# Substitutions in a minibinder against a Cytobacillus DUF4037 protein

The target is a DUF4037 domain-containing protein from Cytobacillus.

Target sequence: MEKQVLLASLQSGIPLVGKDLFKGLRRQMDGYPTELTIYLIKEYKEVTNSWHSRYGLLERNDWYLLQQVLFSVEKNILILLFALNKEFIQHPGFKWLRKSVNALKVKPSNFLERLEKVHIGQLTMRDLQELEKLLVETYRLIERAYPEIDLNEVKQKSKLTRPKNNKQS

Starting binder: HNPAADEMLELLARFGDSMVREAEEKTGDPEKIEAVRQRAERLVGEQAPKYLALVAEAEAEDDEDEEERRRRRR

Backbone model:
Amino acid sequence: MEKQVLLASLQSGIPLVGKDLFKGLRRQMDGYPTELTIYLIKEYKEVTNSWHSRYGLLERNDWYLLQQVLFSVEKNILILLFALNKEFIQHPGFKWLRKSVNALKVKPSNFLERLEKVHIGQLTMRDLQELEKLLVETYRLIERAYPEIDLNEVKQKSKLTRPKNNKQS
Amino acid sequence: HNPAADEMLELLARFGDSMVREAEEKTGDPEKIEAVRQRAERLVGEQAPKYLALVAEAEAEDDEDEEERRRRRR
């Protein structure tokens, strides 16, 4: 379809229009469908099962897997928040994360600072508890906007941990 | 061909496919399934140009930063 390629070329080839004007035009034409929000919530509400082992991973210094688990849960949170705000994810790797998150109107209080703190210095049990709080707060924000979506089970699962030394049956 | 744009378009394709699959699971009526398919195609078609423009904008900003760094070295 040549029309879409032509339109994109015209937009990129007319730099006389500032970035704010392009964002305004995009927002004006933007009909982010509620069906997309609901799809993304259903698809990303459940975090990796390895999340339940987070304290065991921390205690035994299983650092590589623990980092993968943290980024996976954080990606779920980000996708949920962008969907809740009906904001498009600008890039699949989350380029320009600070700018994108600052534009979100509905998010946990001090969200970006709390998220960044999880990765400053040596990882602690309190950092894992903080990420759990961010996840639960995200679920609660979704429930307020979409009460028809039942998130009670995923909220309870997000708080669960596996026993530390389960050598007994 | 832009891999970041492709990834965002694949997300939209999965969204559209999910709508149709849910309809197929809920009803055996081919007319209702087709109506959902037509709505899914319309929604995906409306969002795809927006995602393409956003990815292009994000990558153009990277190119501007790289050009600025090169100028400062010279």
């Amino acid at each position: 379809m040549e029309k879409q390629v032509l339109l994109a070329s015209l937009q990129s080839g007319i730099p006389l229009v500032g970035k704010d004007l392009f964002k305004g035009l995009r927002r004006q034409m933007d009909g982010y469908p509620t069906e997309l929000t609901i799809y993304l919530i259903k698809e990303y509400k459940e975090v990796t099962n390895s999340w339940h082992s987070r304290y065991g991973l921390l205690e035994r210094n299983d650092w590589y897997l623990l980092q993968q688990v943290l980024f996976s849960v954080e990606k779920n949170i980000l996708i949920l928040l962008f969907a809740l705000n009906k904001e498009f994810i600008q890039h699949p790797g989350f380029k320009w994360l600070r700018k994108s998150v600052n534009a979100l109107k509905v998010k946990p209080s001090n969200f970006l600072e709390r998220l960044e703190k999880v990765h400053i210095g040596q990882l602690t049990m309190r950092d894992l508890q903080e990420l759990e709080k961010l996840l639960v707060e995200t679920y609660r924000l979704i429930e307020r906007a979409y009460p028809e979506i039942d998130l009670n089970e995923v909220k309870q699962k997000s708080k669960l941990t596996r026993p530390k030394n389960n050598k007994q049956s | 061909h832009n891999p970041a744009a492709d990834e965002m378009l694949e997300l939209l394709a999965r969204f559209g496919d999910s709508m149709v699959r849910e309809a197929e699971e809920k009803t055996g009526d081919p007319e209702k399934i087709e109506a959902v398919r037509q709505r899914a195609e319309r929604l995906v078609g409306e969002q795809a140009p927006k995602y393409l423009a956003l990815v292009a904008e994000a990558e153009a900003e990277d190119d501007e930063d790289e050009e600025e760094r090169r100028r400062r070295r010279r």

Every structure and every effect on binding described here is predicted by computation, not measured.

## Y51F

The first candidate removes the hydroxyl from Tyr51, a residue in the binder's second helix that rests against target Phe88. Predicted binding is essentially unchanged, so the starting design remains the incumbent. The binder shifts, but Phe51 still meets Phe88, suggesting that the ring is enough for this contact.

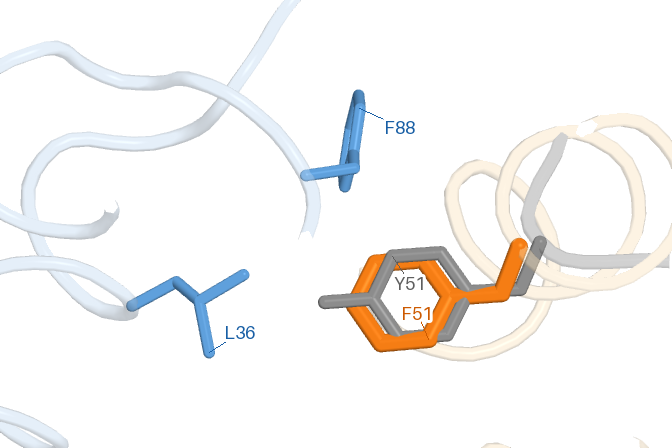
Y51F beside target Leu36 and Phe88, with the old side chain gray, the new one orange and target residues blue. The close-ups each come from a single predicted structure, whose polar contacts are dashed; some don't hold up in repeat predictions, and the text doesn't count them.

## P49A/K50R/Y51F

Y51F returns with two neighboring substitutions. Binder Pro49 has no lasting target contact, while Lys50 and Tyr51 both lie against target Phe88. Predicted binding is improved, and this candidate becomes the incumbent.

Ala49 makes no steady contact, Arg50 stays on Phe88, and Phe51 reaches both Phe88 and target Pro92. As the binder moves, its Met8, Leu11 and Leu12 gain target Phe88, Tyr44 and Leu36, respectively, while its Ala4, Glu7 and Glu61 lose contacts. Better hydrophobic packing may explain the gain, and removing proline may steady the helix, but no single substitution can be credited.

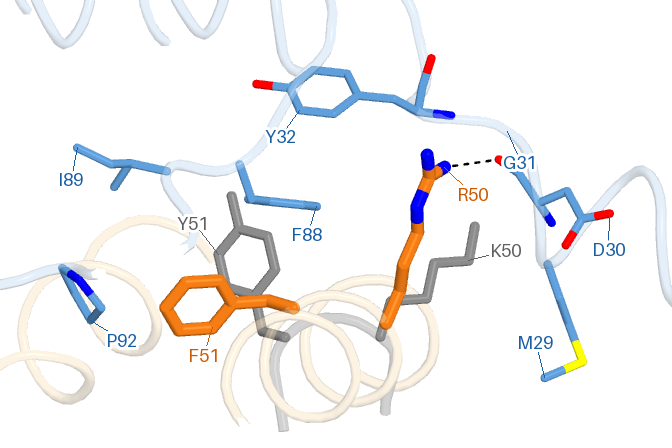
K50R and Y51F near target Met29, Asp30, Gly31, Tyr32, Phe88 and Pro92.

## F15Y/L43A/F51A

Phe15, in the binder's first helix, sits against target Glu35, Leu36 and Tyr39. In the second helix, Leu43 touches target Pro33, and Phe51 covers Phe88 and Pro92. Changing all three greatly reduces predicted binding, and no reliable bound arrangement emerges. The alanines remove much nonpolar surface, a plausible cause, although the added hydroxyl at position 15 could also contribute.

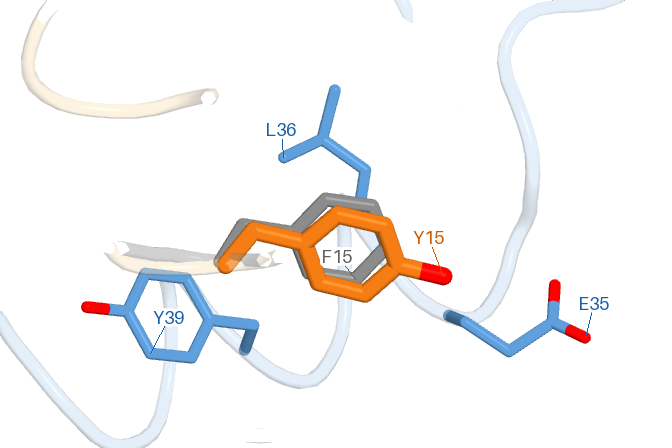
F15Y overlaid on the incumbent's pose, with target Glu35, Leu36 and Tyr39.

## A5K/Q47R

Binder Ala5 only grazes target Pro92, whereas Gln47 touches target Pro33 and hydrogen-bonds to the backbone of Gly31. With both replaced, predicted binding falls sharply and the binder's placement becomes uncertain. Arginine may be too long for the glutamine's niche, though the effects of the two new positive charges cannot be separated.

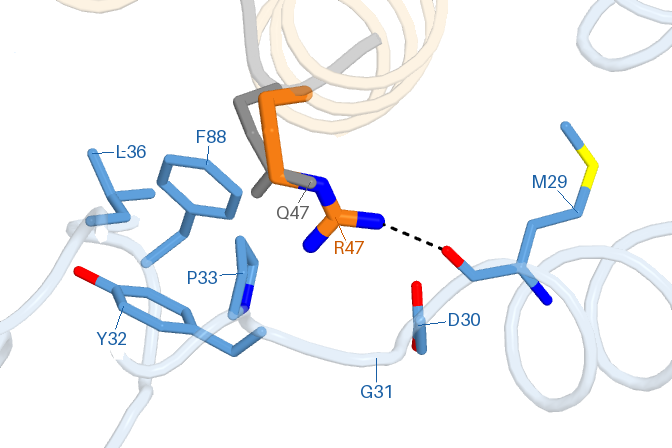
Q47R near target Gly31, Pro33, Leu36 and Phe88.

## F15I

This candidate puts isoleucine in place of the binder's Phe15, whose ring contacts target Glu35, Leu36 and Tyr39. The result is a large reduction in predicted binding, with no dependable model of the complex. Hydrophobicity alone is evidently insufficient: a shorter, branched side chain probably cannot cover the surface that a flat ring does.

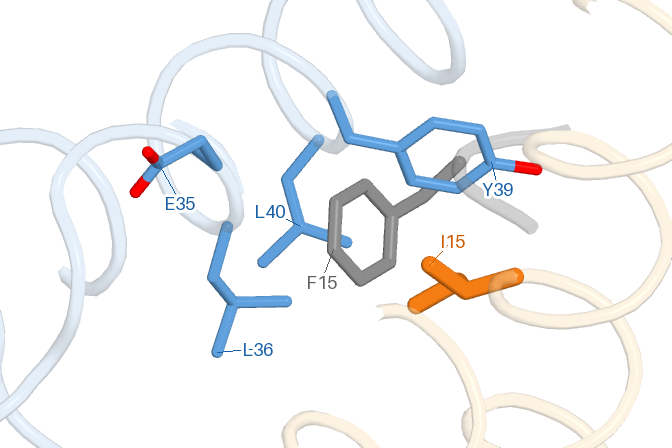
F15I with target Glu35, Leu36, Tyr39 and Leu40.

## F15W

The same binder phenylalanine, facing the same three target residues, now becomes tryptophan. Predicted binding improves, making this the new incumbent. Trp15 keeps all three partners and adds target Pro33, although binder Glu46 loses touch with target Gln28. Taken with the isoleucine result, this suggests that the site rewards a broad aromatic face.

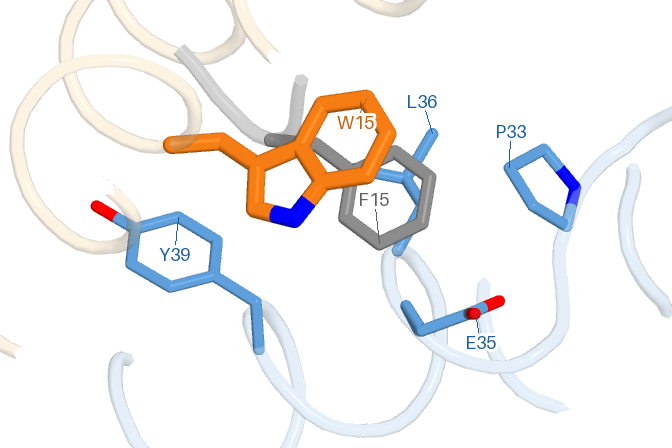
F15W with target Pro33, Glu35, Leu36 and Tyr39.

## M8Q

Met8, in the binder's first helix, leans on target Phe88. Substituting glutamine leaves predicted binding about the same, and the incumbent stays.

Gln8 retains Phe88 and hydrogen-bonds to the backbone of target Ile89, while binder Arg14 gains a hydrogen bond to target Tyr44. However, the shifted binder's Phe51 and Val55 leave target Pro92, and its Ala58 leaves Gln90. The polar gains appear to offset the lost packing.

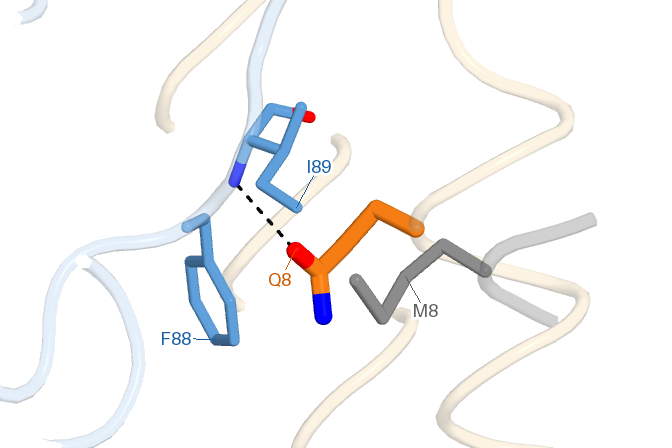
M8Q with target Phe88 and Ile89.

## R14P/D62V

Binder Arg14 brushes target Tyr39 and Tyr44. Asp62, in the second helix, forms a salt bridge with target Lys95 and a hydrogen bond with Trp96. Predicted binding is severely reduced by this pair of substitutions, and the binder cannot be placed with confidence. Either could be responsible, since proline tends to break a helix and valine can make neither of the aspartate's polar interactions.

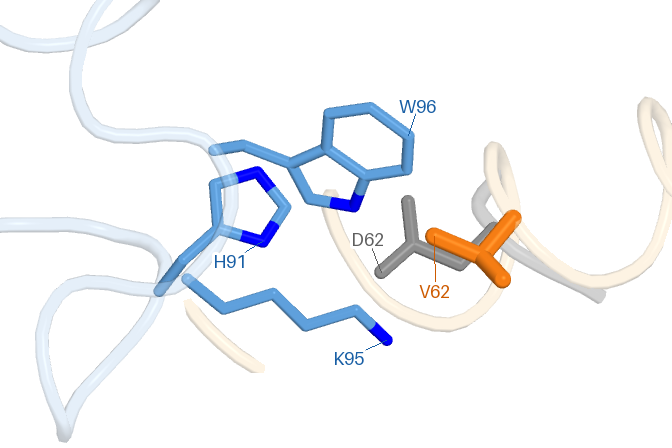
D62V overlaid on the incumbent's pose, with target His91, Lys95 and Trp96.

## W15R/E57Y/E61W

Binder Trp15 spans target Pro33, Glu35, Leu36 and Tyr39; Glu57 lightly touches target Met1; and Glu61 pairs with target Lys99. This candidate's predicted binding is far weaker, with no trustworthy pose. Arginine might seem a match for Glu35, but it brings charge to a largely nonpolar patch. That mismatch and the removal of the Lys99 salt bridge are both plausible causes.

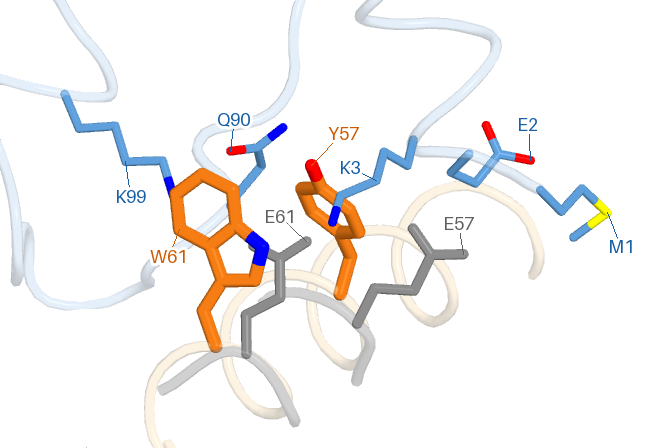
E61W and E57Y overlaid on the incumbent's pose, with target Met1, Glu2, Lys3, Gln90 and Lys99.

## W15Y/L54F/E57L

Binder Trp15, on the patch around target Leu36, and Glu57, just reaching target Met1, now change together with Leu54, which contacts target Phe88. A steep drop in predicted binding follows, and the complex is left ill-defined. Tyrosine offers less ring surface than tryptophan, and Phe54 may crowd Phe88. Both candidates containing Tyr15 fare poorly, but neither tests it alone.

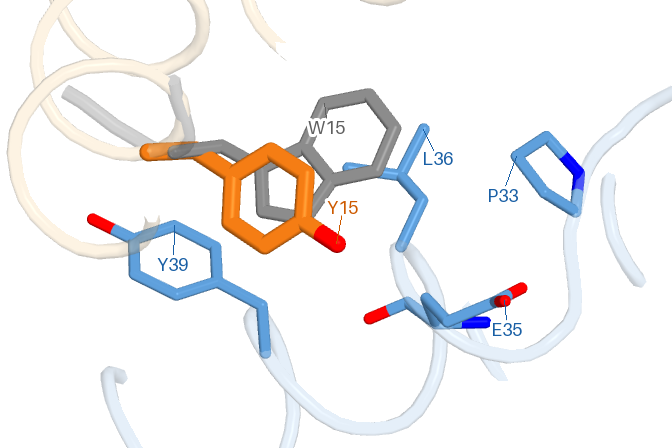
W15Y overlaid on the incumbent's pose, with target Pro33, Glu35, Leu36 and Tyr39.

## Q47S/E57S/E61Q

In the incumbent, Gln47 hydrogen-bonds to the target's Gly31 backbone and nestles against Pro33 and Phe88. Binder Glu57 skims target Met1, and Glu61 pairs with Lys99. The three substitutions together reduce predicted binding.

Ser47 makes only glancing contact with target Pro33, Leu36 and Phe88, and neither Ser57 nor Gln61 holds a partner. The binder shifts, taking its Met8 off Phe88. Serine is probably too short at position 47, though the missing salt bridge may matter too.

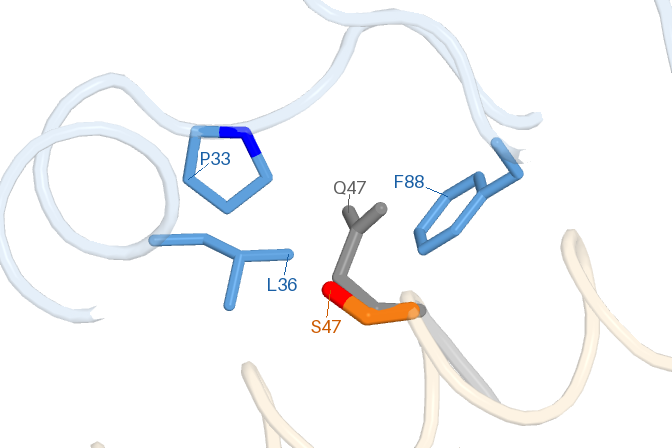
Q47S with target Pro33, Leu36 and Phe88, the incumbent overlaid on the new pose.

## R50W/A58Q/D62Y

By this stage, binder Arg50 hydrogen-bonds to the backbone of target Asp30 and Gly31. Ala58 sits against target Gln90 and His91, and Asp62 engages Lys95 and Trp96. Replacing all three leaves predicted binding greatly reduced.

Trp50 meets target Arg26, Met29 and Phe88, Gln58 keeps only Gln90, and Tyr62 lies against Trp96. The binder moves so that its Ala53 gains target Phe22 and its Glu57 pairs with Arg26, while its Phe51 loses Pro92. The new contacts apparently cannot make up for the lost hydrogen bonds and Lys95 salt bridge.

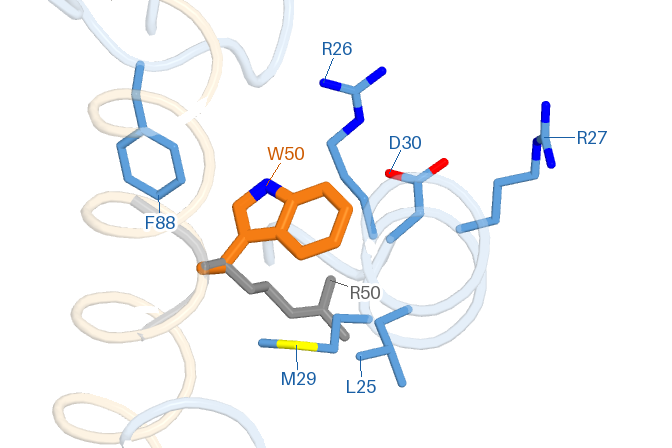
R50W near target Arg26, Met29, Asp30 and Phe88, the incumbent overlaid on the new pose.

## E57V

Binder Glu57, which has only a faint contact with target Met1, is now changed alone. Predicted binding shows no real change, and the incumbent is kept. Val57 has no consistent partner. This tolerance suggests that the earlier losses involving position 57 came mainly from the accompanying substitutions.

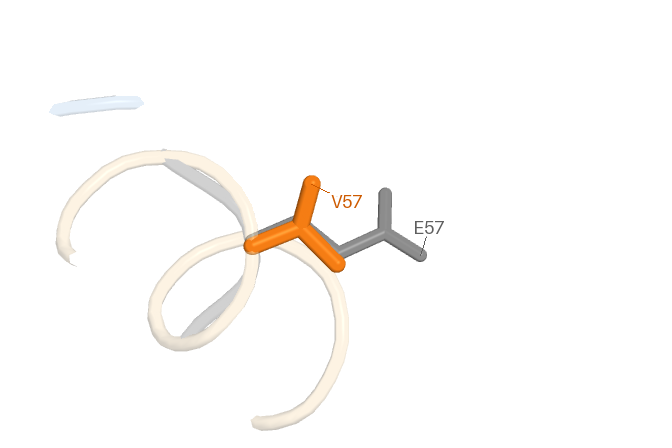
E57V with the incumbent overlaid on the new pose and no target residue close enough to draw.

## A4I

Ala4, near the start of the binder's first helix, fits against target Pro92. With isoleucine here, predicted binding is reduced. Ile4 only skirts target Gly93 and Phe94, and the binder moves: its Arg50 gains target Met29 and its Leu54 and Glu57 gain Arg26, but its Gln47 loses Phe88. The larger side chain probably does not fit where alanine does.

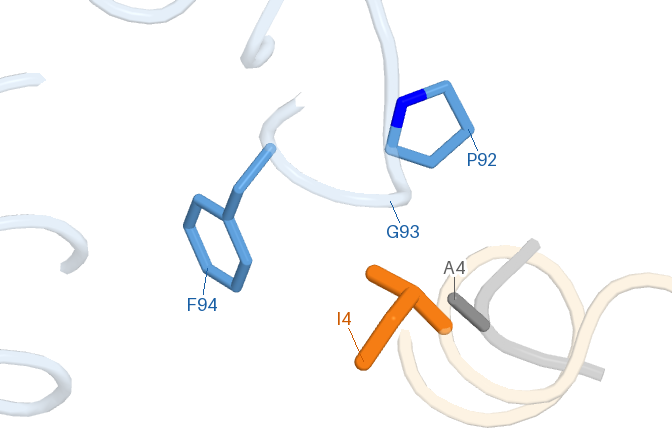
A4I with target Pro92, Gly93 and Phe94, the incumbent overlaid on the new pose.

## A5V/L11I

Both substitutions lie in the binder's first helix, where Ala5 grazes target Pro92 and Leu11 rests on target Tyr44. Predicted binding is improved, and the candidate replaces the incumbent. Val5 and Ile11 keep the same partners, while a shift lets binder Glu57 form a salt bridge with target Arg26. That bridge also appears in two weaker candidates, so the contacts do not clearly explain the gain.

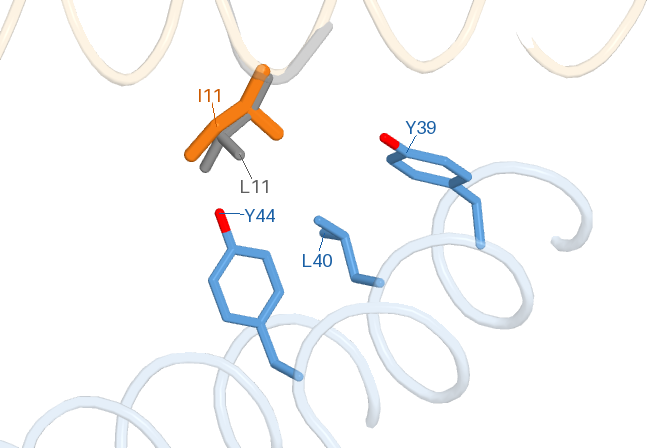
L11I with target Tyr39, Leu40 and Tyr44, the incumbent overlaid on the new pose.

## The resulting design

The best design carries A5V/L11I/F15W/P49A/K50R/Y51F. Its interface is modelled with confidence, and its predicted binding is greatly improved over the start.

Final binder: HNPAVDEMLEILARWGDSMVREAEEKTGDPEKIEAVRQRAERLVGEQAARFLALVAEAEAEDDEDEEERRRRRR

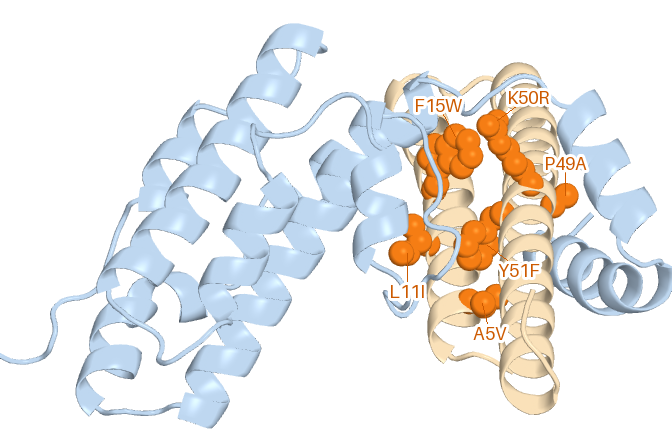
The final complex, with the target pale blue, the binder pale orange and the substituted side chains as orange spheres.

## What this target asks of a binder

The predictions favor two areas of nonpolar contact. Target Pro33, Glu35, Leu36 and Tyr39 call for a large aromatic at binder position 15, with tryptophan the best tested. Target Phe88 and Pro92 are covered by binder Phe51, supported by Met8, Leu12, Gln47, Leu54 and Val55. Nearby, the binder keeps an aliphatic residue at position 11 against target Tyr44 and a small one at position 4 against Pro92.

Around these areas, the favored design pairs binder Glu7, Glu57, Glu61, Asp62 and Glu64 with target Lys75, Arg26, Lys99, Lys95 and Lys19, respectively, and binder Arg39 with target Glu35. These pairs are not tested individually, except that Glu57 is dispensable before its bridge forms.

The clearest things to avoid are isoleucine at binder positions 4 and 15. Evidence from combined substitutions also argues, less firmly, against proline within the first helix, shrinking Leu43 and Phe51, replacing Gln47, and removing the acids at positions 61 and 62.